The starting design is an antibody Fv modelled against PRTRC system protein C from Mucilaginibacter. Its heavy chain (HC) lies across a helical stretch of the target, while its light chain (LC) reaches toward a neighbouring strand.

Target: MKVNKLQRVFLHKVNGQDIRLTDPNENFTISDVQHFYGGTYPILTNAKITGPEIVNGEAQYRFETTMGTKG

Starting design: VH: QVQLVESGGGLVQPGRSLRLSCAASGFTISDYFMHWVRQVPGKGLEWVSGIVPGSDIAVYADFVKGRFTIARDNAKNSLFLQMNSLRAEDTALYYCAKLDSLGDSLITFYGVWGQGTTVTVSS VL: AIQMTQSPSSLSASVGDRVTITCRTSQTVIINFNWYQQKPGKAPKLLIYDASTLQSGVPSRFSGSGYGTDFTLTISSLQPEDFATYFCQQIIGADYAFGQGTKVEIK

Backbone model:
């Protein structure tokens, strides 16, 4: 029996549009992916990753930047 | 002043190994996403590998996976590329490059490049 | 992986000419489209980031434009020091793609 993993994709909303960020390595943990994308896009260094949600056969994660949302 | 200086290139036979070095000055190398980018003679630029700031997390282009290892030595403020099982198609000018960002945006680019070091893989 | 195709591969022009280089991407660019200049024997140097913003110190005769999959670098009045190869670049996700380059020769 073969176990198929869903492809991971990491979304981030820019000006109302989702940017689809590919999985840098299928063996990376979510924390590793966060460190990788924080290195590419420093604004994401402190973003949290939510998900996954299964949409269109993909495991969709989302970077959330929450500046100014805590009161 | 910010500078990157590569070394360690040379002529080697297929199947052999070579280690490239990149000495950084004017900034702390571990604070930035450092990359190796190569330029094949008469052709364009190809990304080879990167090492994430503040960690040992590394990523590689498919065409070098399993053969090349990127490393950083923070005490020497230096980046390295260990190249094993070299092939003729690895012949290129190898640059070390610093990935820079602009403020609190998603804008990134290679802001600092070294002069490059030439690797020739030939029988 | 992202495919980026520049046109033309090379061109010759006279000092004072308007030069246009195009770059077509295989995927829609929302962020991170850059142009680099590489003079003979030198490393690439950033000219334009985010499709249209000039890097500090870059002369105003350089401009960039475009959206989606079609991008253009323009040199409004070519100077002798503009003899170089020009590369487009897109950074998205784990893909750090470059165009194949456009060599500009001064007549």
């Amino acid at each position: 029996m073969k176990v198929n993993k869903l492809q991971r994709v990491f979304l981030h909303k820019v000006n109302g549009q989702d940017i689809r960020l590919t999985d840098p390595n299928e063996n990376f943990t979510i924390s590793d992916v966060q460190h990788f994308y924080g290195g590419t896009y420093p604004i994401l260094t402190n973003a949290k990753i939510t998900g996954p949600e299964i949409v269109n056969g993909e495991a969709q994660y989302r970077f959330e930047t929450t500046m100014g949302t805590k009161g | 002043q910010v500078q990157l200086v590569e070394s360690g290139g040379g002529l080697v036979q297929p199947g052999r190994s070579l280690r490239l070095s990149c000495a950084a000055s004017g900034f702390t190398i571990s604070d930035y996403f450092m990359h190796w980018v190569r330029q094949v003679p008469g052709k364009g630029l190809e990304w080879v590998s990167g090492i994430v700031p503040g960690s040992d997390i590394a990523v590689y282009a498919d065409f070098v996976k399993g053969r090349f290892t990127i490393a950083r030595d923070n005490a020497k403020n230096s980046l390295f590329l260990q190249m094993n099982s070299l092939r003729a198609e690895d012949t290129a000018l190898y640059y070390c490059a610093k990935l820079d960002s602009l403020g609190d945006s998603l804008i990134t680019f290679y802001g600092v490049w070294g002069q490059g070091t030439t690797v020739t893989v030939s029988s | 992986a992202i495919q980026m195709t520049q046109s033309p591969s090379s061109l010759s022009a006279s000092v004072g000419d308007r030069v246009t280089i195009t770059c077509r991407t295989s995927q829609t660019v929302i962020i991170n489209f850059n142009w680099y200049q590489q003079k003979p024997g030198k490393a690439p140097k950033l000219l334009i980031y985010d499709a249209s913003t000039l890097q500090s110190g870059v002369p105003s005769r350089f401009s960039g434009s475009g959206y989606g999959t079609d991008f253009t670098l323009t040199i409004s009045s070519l100077q002798p020091e503009d003899f170089a190869t020009y590369f487009c670049q897109q950074i998205i996700g784990a893909d750090y793609a470059f165009g194949q380059g456009t060599k500009v020769e001064i007549k």

Numbering runs sequentially along each chain, and residues without an HC or LC label are the target's. HC F33, V52, I57 and V59 cover the surface around F28 and F36, HC CDR3 spans T40 to L44, and LC I30, I31 and I92 gather at I19. Nothing here is measured in a lab: every structure and outcome is computed.

## HC 59 and LC 94

What happens to binding with V to T at HC position 59 and A to G at LC position 94? It is predicted to get far weaker. HC V59 rests against F28 and F36, while LC A94 touches P24 and F36 and makes a backbone hydrogen bond to Y37. The mutant has no reliable placement, but both changes remove nonpolar surface beside F36, a plausible cause.

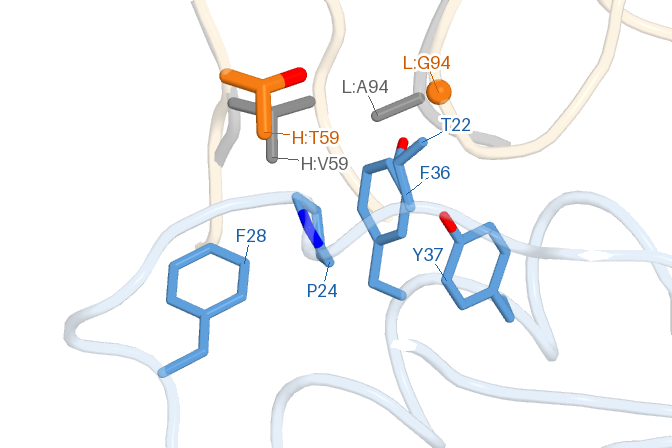
LC A94G and HC V59T near target P24, F28 and F36, with old side chains gray, new ones orange and target residues blue. These views use one predicted model apiece and draw its polar contacts as dashes; the text counts only contacts that most of the models share.

## HC 33 and 57

True or false: F to Y at HC position 33 with I to H at HC position 57 would cost binding. True, a large loss is predicted. HC F33 lies against F36, G39 and T40, and HC I57 against F28, D32 and H35. Both changes add polarity, which may suit this patch poorly, though the mutant's position is too uncertain to tell.

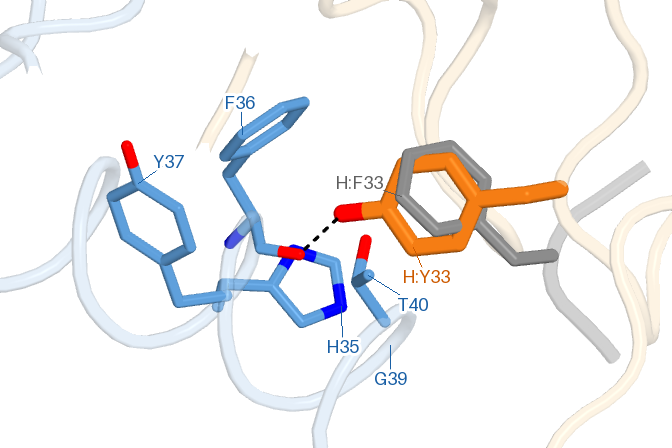
HC F33Y beside target F36, G39 and T40.

## HC 33 and 108

Could F to Y at HC position 33 with T to R at HC position 108 loosen the grip? Yes, the predicted grip loosens greatly. HC T108 normally meets Y41, where a long, charged arginine may not fit. Again no dependable complex emerges, and the tyrosine, though suspect, is never tested alone.

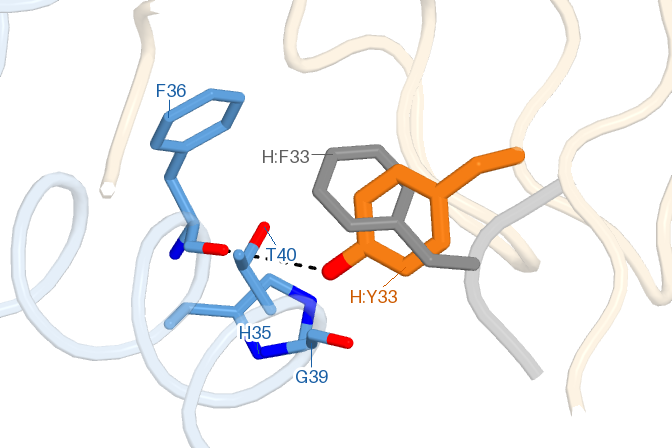
HC F33Y with target H35, F36, G39 and T40.

## HC 33 and LC 93

What happens if we go with F to K at HC position 33 and G to Y at LC position 93? Predicted binding falls sharply. Lysine brings charge to the spot beside F36, and tyrosine adds bulk where the LC G93 backbone hydrogen-bonds to Y41. Either could explain why the mutant finds no convincing fit.

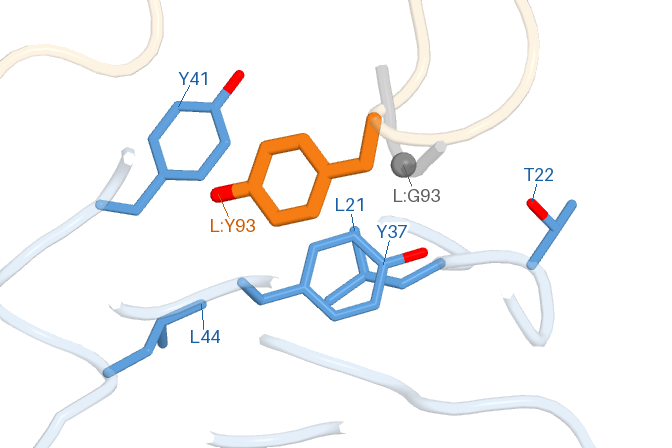
LC G93Y near target L21, Y37 and Y41.

## HC 57 and LC 94

True or false: I to L at HC position 57 with A to V at LC position 94 would cost binding. False; predicted binding improves. HC L57 keeps F28 and D32 but leaves H35, and LC V94 keeps P24 and F36 without the bond to Y37. The HC P53 backbone now bonds to H35, and LC I30 and I31 reach V14, though HC T108 loses Y41. The nonpolar pair may seat the binder better, and both changes enter the running best.

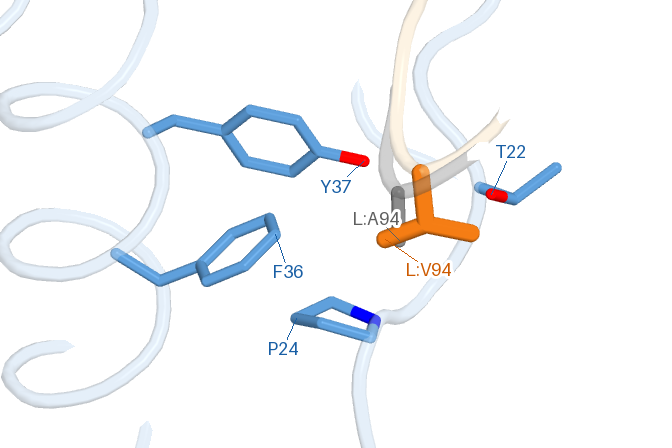
LC A94V beside target P24, F36 and Y37.

## HC 57 and LC 93

Could L to H at HC position 57 with G to A at LC position 93 weaken the hold? Yes, the model expects a weaker hold. HC H57 still meets F28 and D32, and LC A93 keeps the bond to Y41 while adding L21 and Y37. The contacts do not explain the loss.

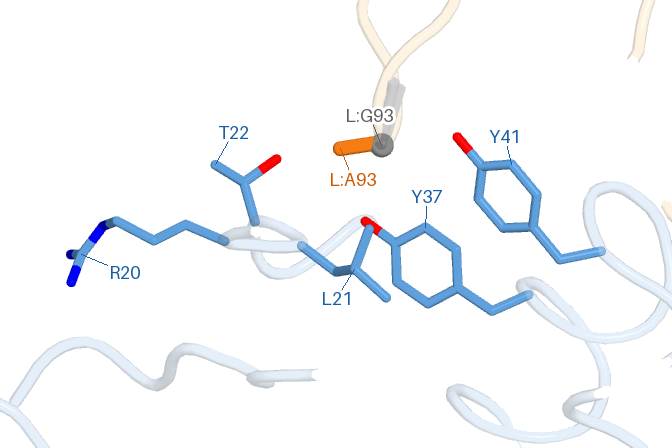
LC G93A among target L21, Y37 and Y41.

## HC 104 and LC 32

What do D to N at HC position 104 and N to Y at LC position 32 do to binding? It is predicted to weaken greatly. HC D104 grazes I43 and K70, its replacement only I43, while LC Y32 turns a faint contact with Y41 into a firm one. Lost attraction to K70 or crowding by the new ring might contribute, but the contacts hardly account for so large a drop.

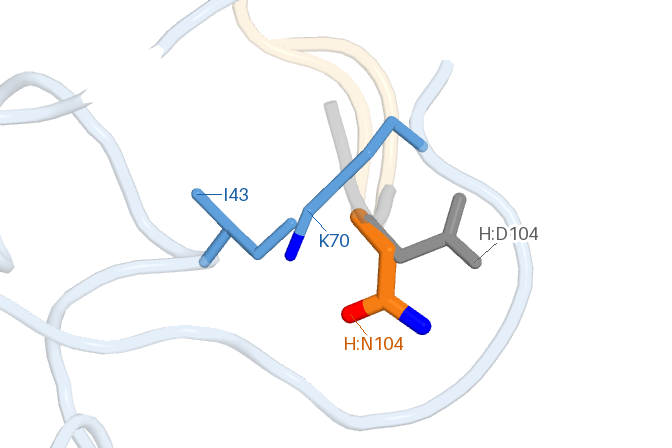
HC D104N near target I43 and K70.

## HC 33 and 106

True or false: F to M at HC position 33 with L to M at HC position 106 would cost binding. False; a gain is predicted. HC M33 keeps F36 and G39 but leaves T40. HC M106 keeps H12 and Y41, trades V14, I43 and G71 for L44 and T69, and forms a backbone-to-backbone hydrogen bond with K70. HC T108 also regains Y41. Flexible, nonpolar methionine may mould to these surfaces, and both changes join the running best.

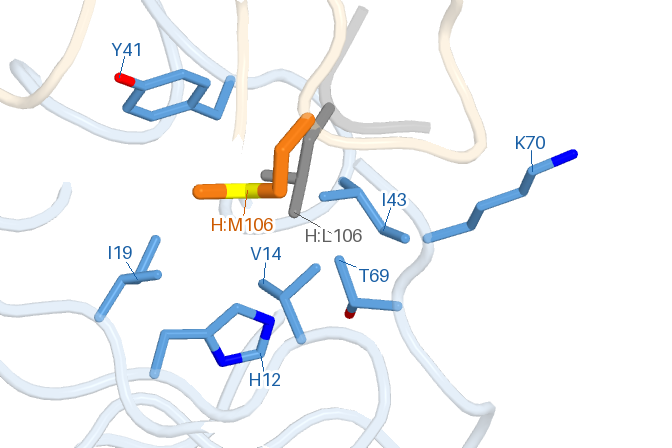
HC L106M near target H12, Y41, T69 and K70.

## HC 30 and LC 30

Could S to D at HC position 30 with I to V at LC position 30 cost some grip? No, the predicted grip stays about the same. Neither HC residue has a lasting contact with the target, and the smaller LC valine still reaches I19. Neither change is kept.

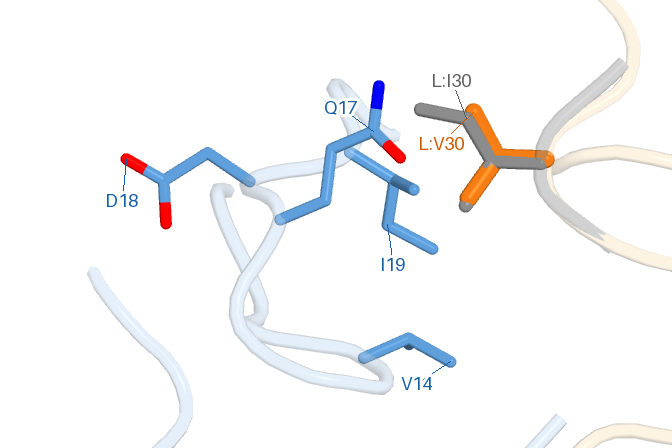
LC I30V beside target V14 and I19.

## HC 53, HC 57 and LC 93

What follows from P to E at HC position 53, L to V at HC position 57 and G to V at LC position 93? Computed binding gets much weaker. HC E53 loses the backbone bond to H35 and only skims G39, while HC V57 retains just F28. LC V93 loses its bond to Y41, although LC I91 picks one up. Several anchors slip together, so no single change can be blamed.

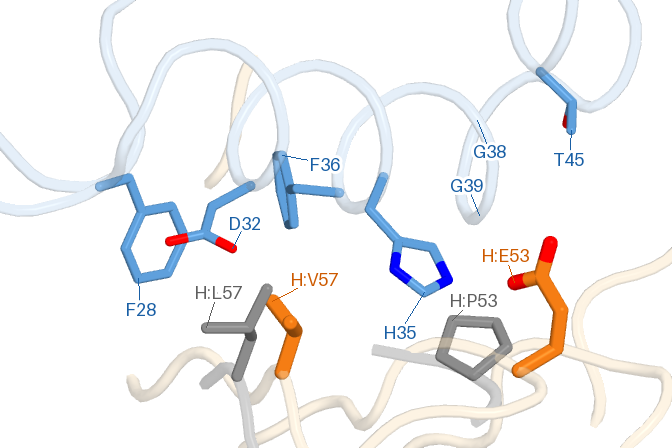
HC L57V and P53E near target F28, D32, H35 and G39.

## HC 101 and LC 31

True or false: S to D at HC position 101 with I to Q at LC position 31 would cost binding. True, the prediction is a loss. HC D101 stays against P42, but LC Q31 gives up isoleucine's hold on V14 and Y41, merely brushing V14 and I19. HC P53 also loses its bond to H35. New HC contacts with L21, F36 and T40 apparently do not compensate.

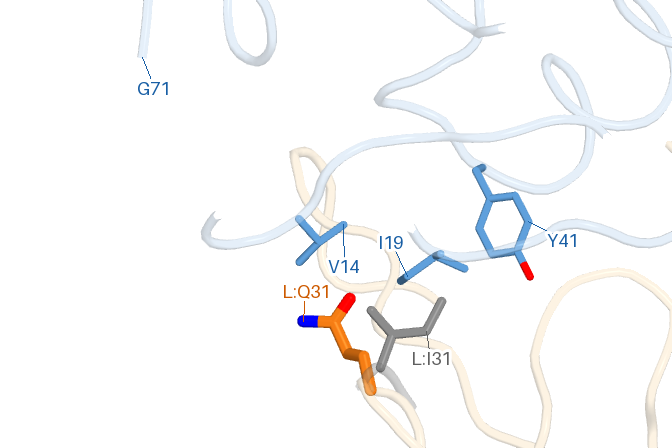
LC I31Q near target V14, I19 and Y41.

## HC 99, HC 101 and LC 31

Could L to M at HC position 99, S to W at HC position 101 and I to L at LC position 31 loosen the grip? Yes, it loosens in the model. The two HC positions keep T40 and P42 respectively, but LC L31 leaves V14 and Y41 for I19. Since leucine is also nonpolar, isoleucine's shape may matter, though both mutants at LC 31 also alter HC 101.

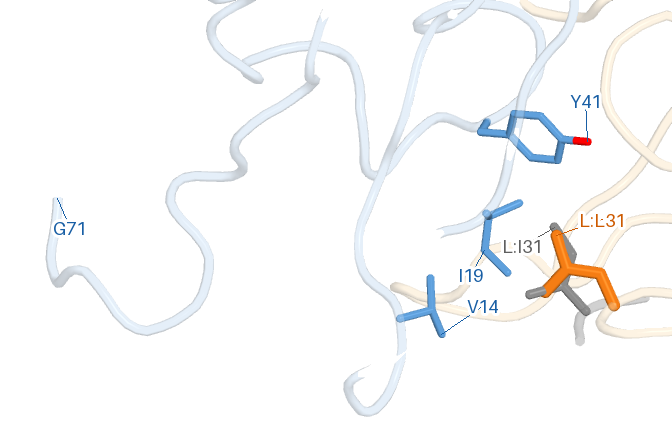
LC I31L near target V14, I19 and Y41.

## HC 52, LC 51 and LC 92

What happens with V to A at HC position 52, A to I at LC position 51 and I to Y at LC position 92? Predicted binding improves. HC A52 keeps F36 but drops H35, and LC 51 stays clear of the target. Where LC I92 makes only glancing contacts, tyrosine lies along I19 and R20 and hydrogen-bonds to the R20 backbone. HC T108 gains a bond to the T40 backbone, and LC V94 reaches Y37. The tyrosine is a plausible contributor, but is not tested alone; all three changes enter the running best.

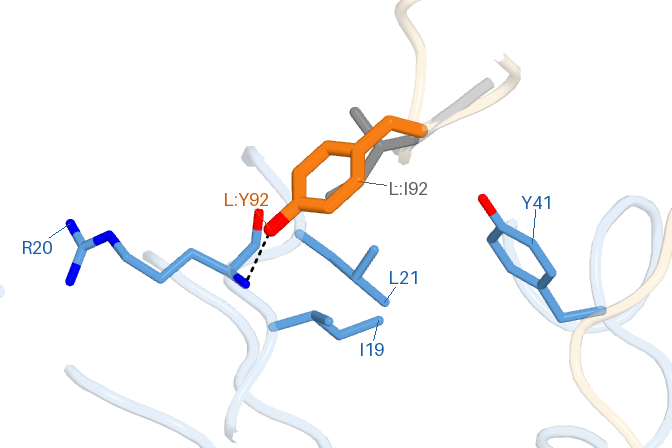
LC I92Y beside target I19 and R20.

## HC 33 and 106 again

True or false: M to E at HC position 33 with M to L at HC position 106 would cost binding. True, binding is expected to fall. HC E33 hydrogen-bonds to T40 but abandons F36 and G39. HC L106 touches only I19 and Y41, losing the bond with K70, and the bonds from HC P53 and T108 disappear too. The new polar contacts, including one to N25, seem a poor exchange.

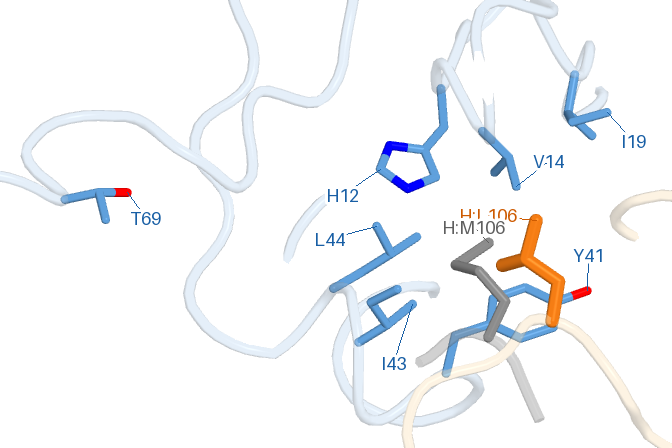
HC M106L near target H12, I19, Y41 and L44.

## LC 92 and 93

Could Y to R at LC position 92 with G to E at LC position 93 cost some grip? Yes, the computed grip slackens. LC R92 loses I19 and the bond to R20, perhaps partly because two positive charges now sit close. LC E93 meets T22 but loses the bond to Y41.

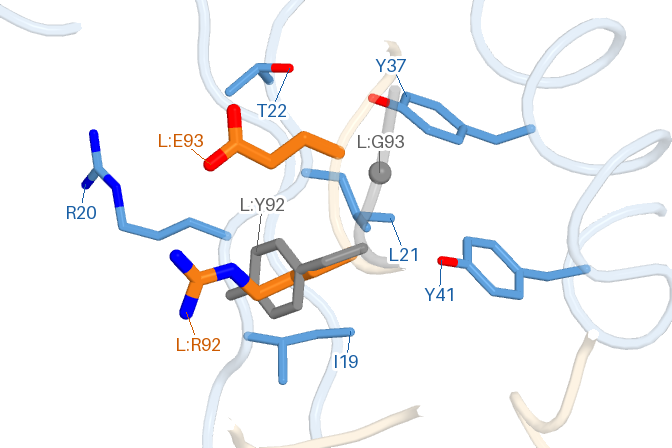
LC Y92R and G93E near target I19, R20, T22 and Y41.

## What this target wants

The best design overall carries HC M33, A52, L57 and M106 with LC I51, Y92 and V94, and is predicted to bind far better than the start.

Final design: VH: QVQLVESGGGLVQPGRSLRLSCAASGFTISDYMMHWVRQVPGKGLEWVSGIAPGSDLAVYADFVKGRFTIARDNAKNSLFLQMNSLRAEDTALYYCAKLDSLGDSMITFYGVWGQGTTVTVSS VL: AIQMTQSPSSLSASVGDRVTITCRTSQTVIINFNWYQQKPGKAPKLLIYDISTLQSGVPSRFSGSGYGTDFTLTISSLQPEDFATYFCQQIYGVDYAFGQGTKVEIK

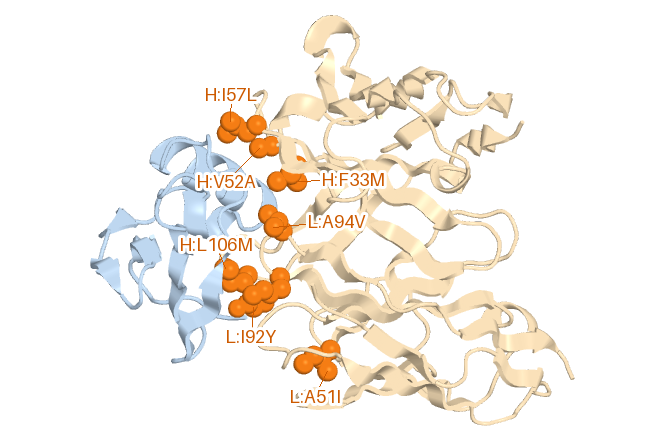
The final complex, with the target pale blue, the binder pale orange and side chains that differ from the start as orange spheres.

The predictions favor nonpolar side chains around P24, F28 and F36, supplied by HC M33, A52, L57 and V59 and LC V94. They also favor a flexible methionine at HC 106 among H12, Y41 and L44, isoleucine at LC 31 against V14 and Y41, and tyrosine at LC 92 along I19 and R20. Hydrogen bonds from HC P53, M106 and T108 and LC Y92 and G93 complete the modelled interface.

They disfavor polar or charged residues at HC 33 and 57, and anything larger than glycine at LC 93. Every mutant combines changes, so these preferences remain inferences.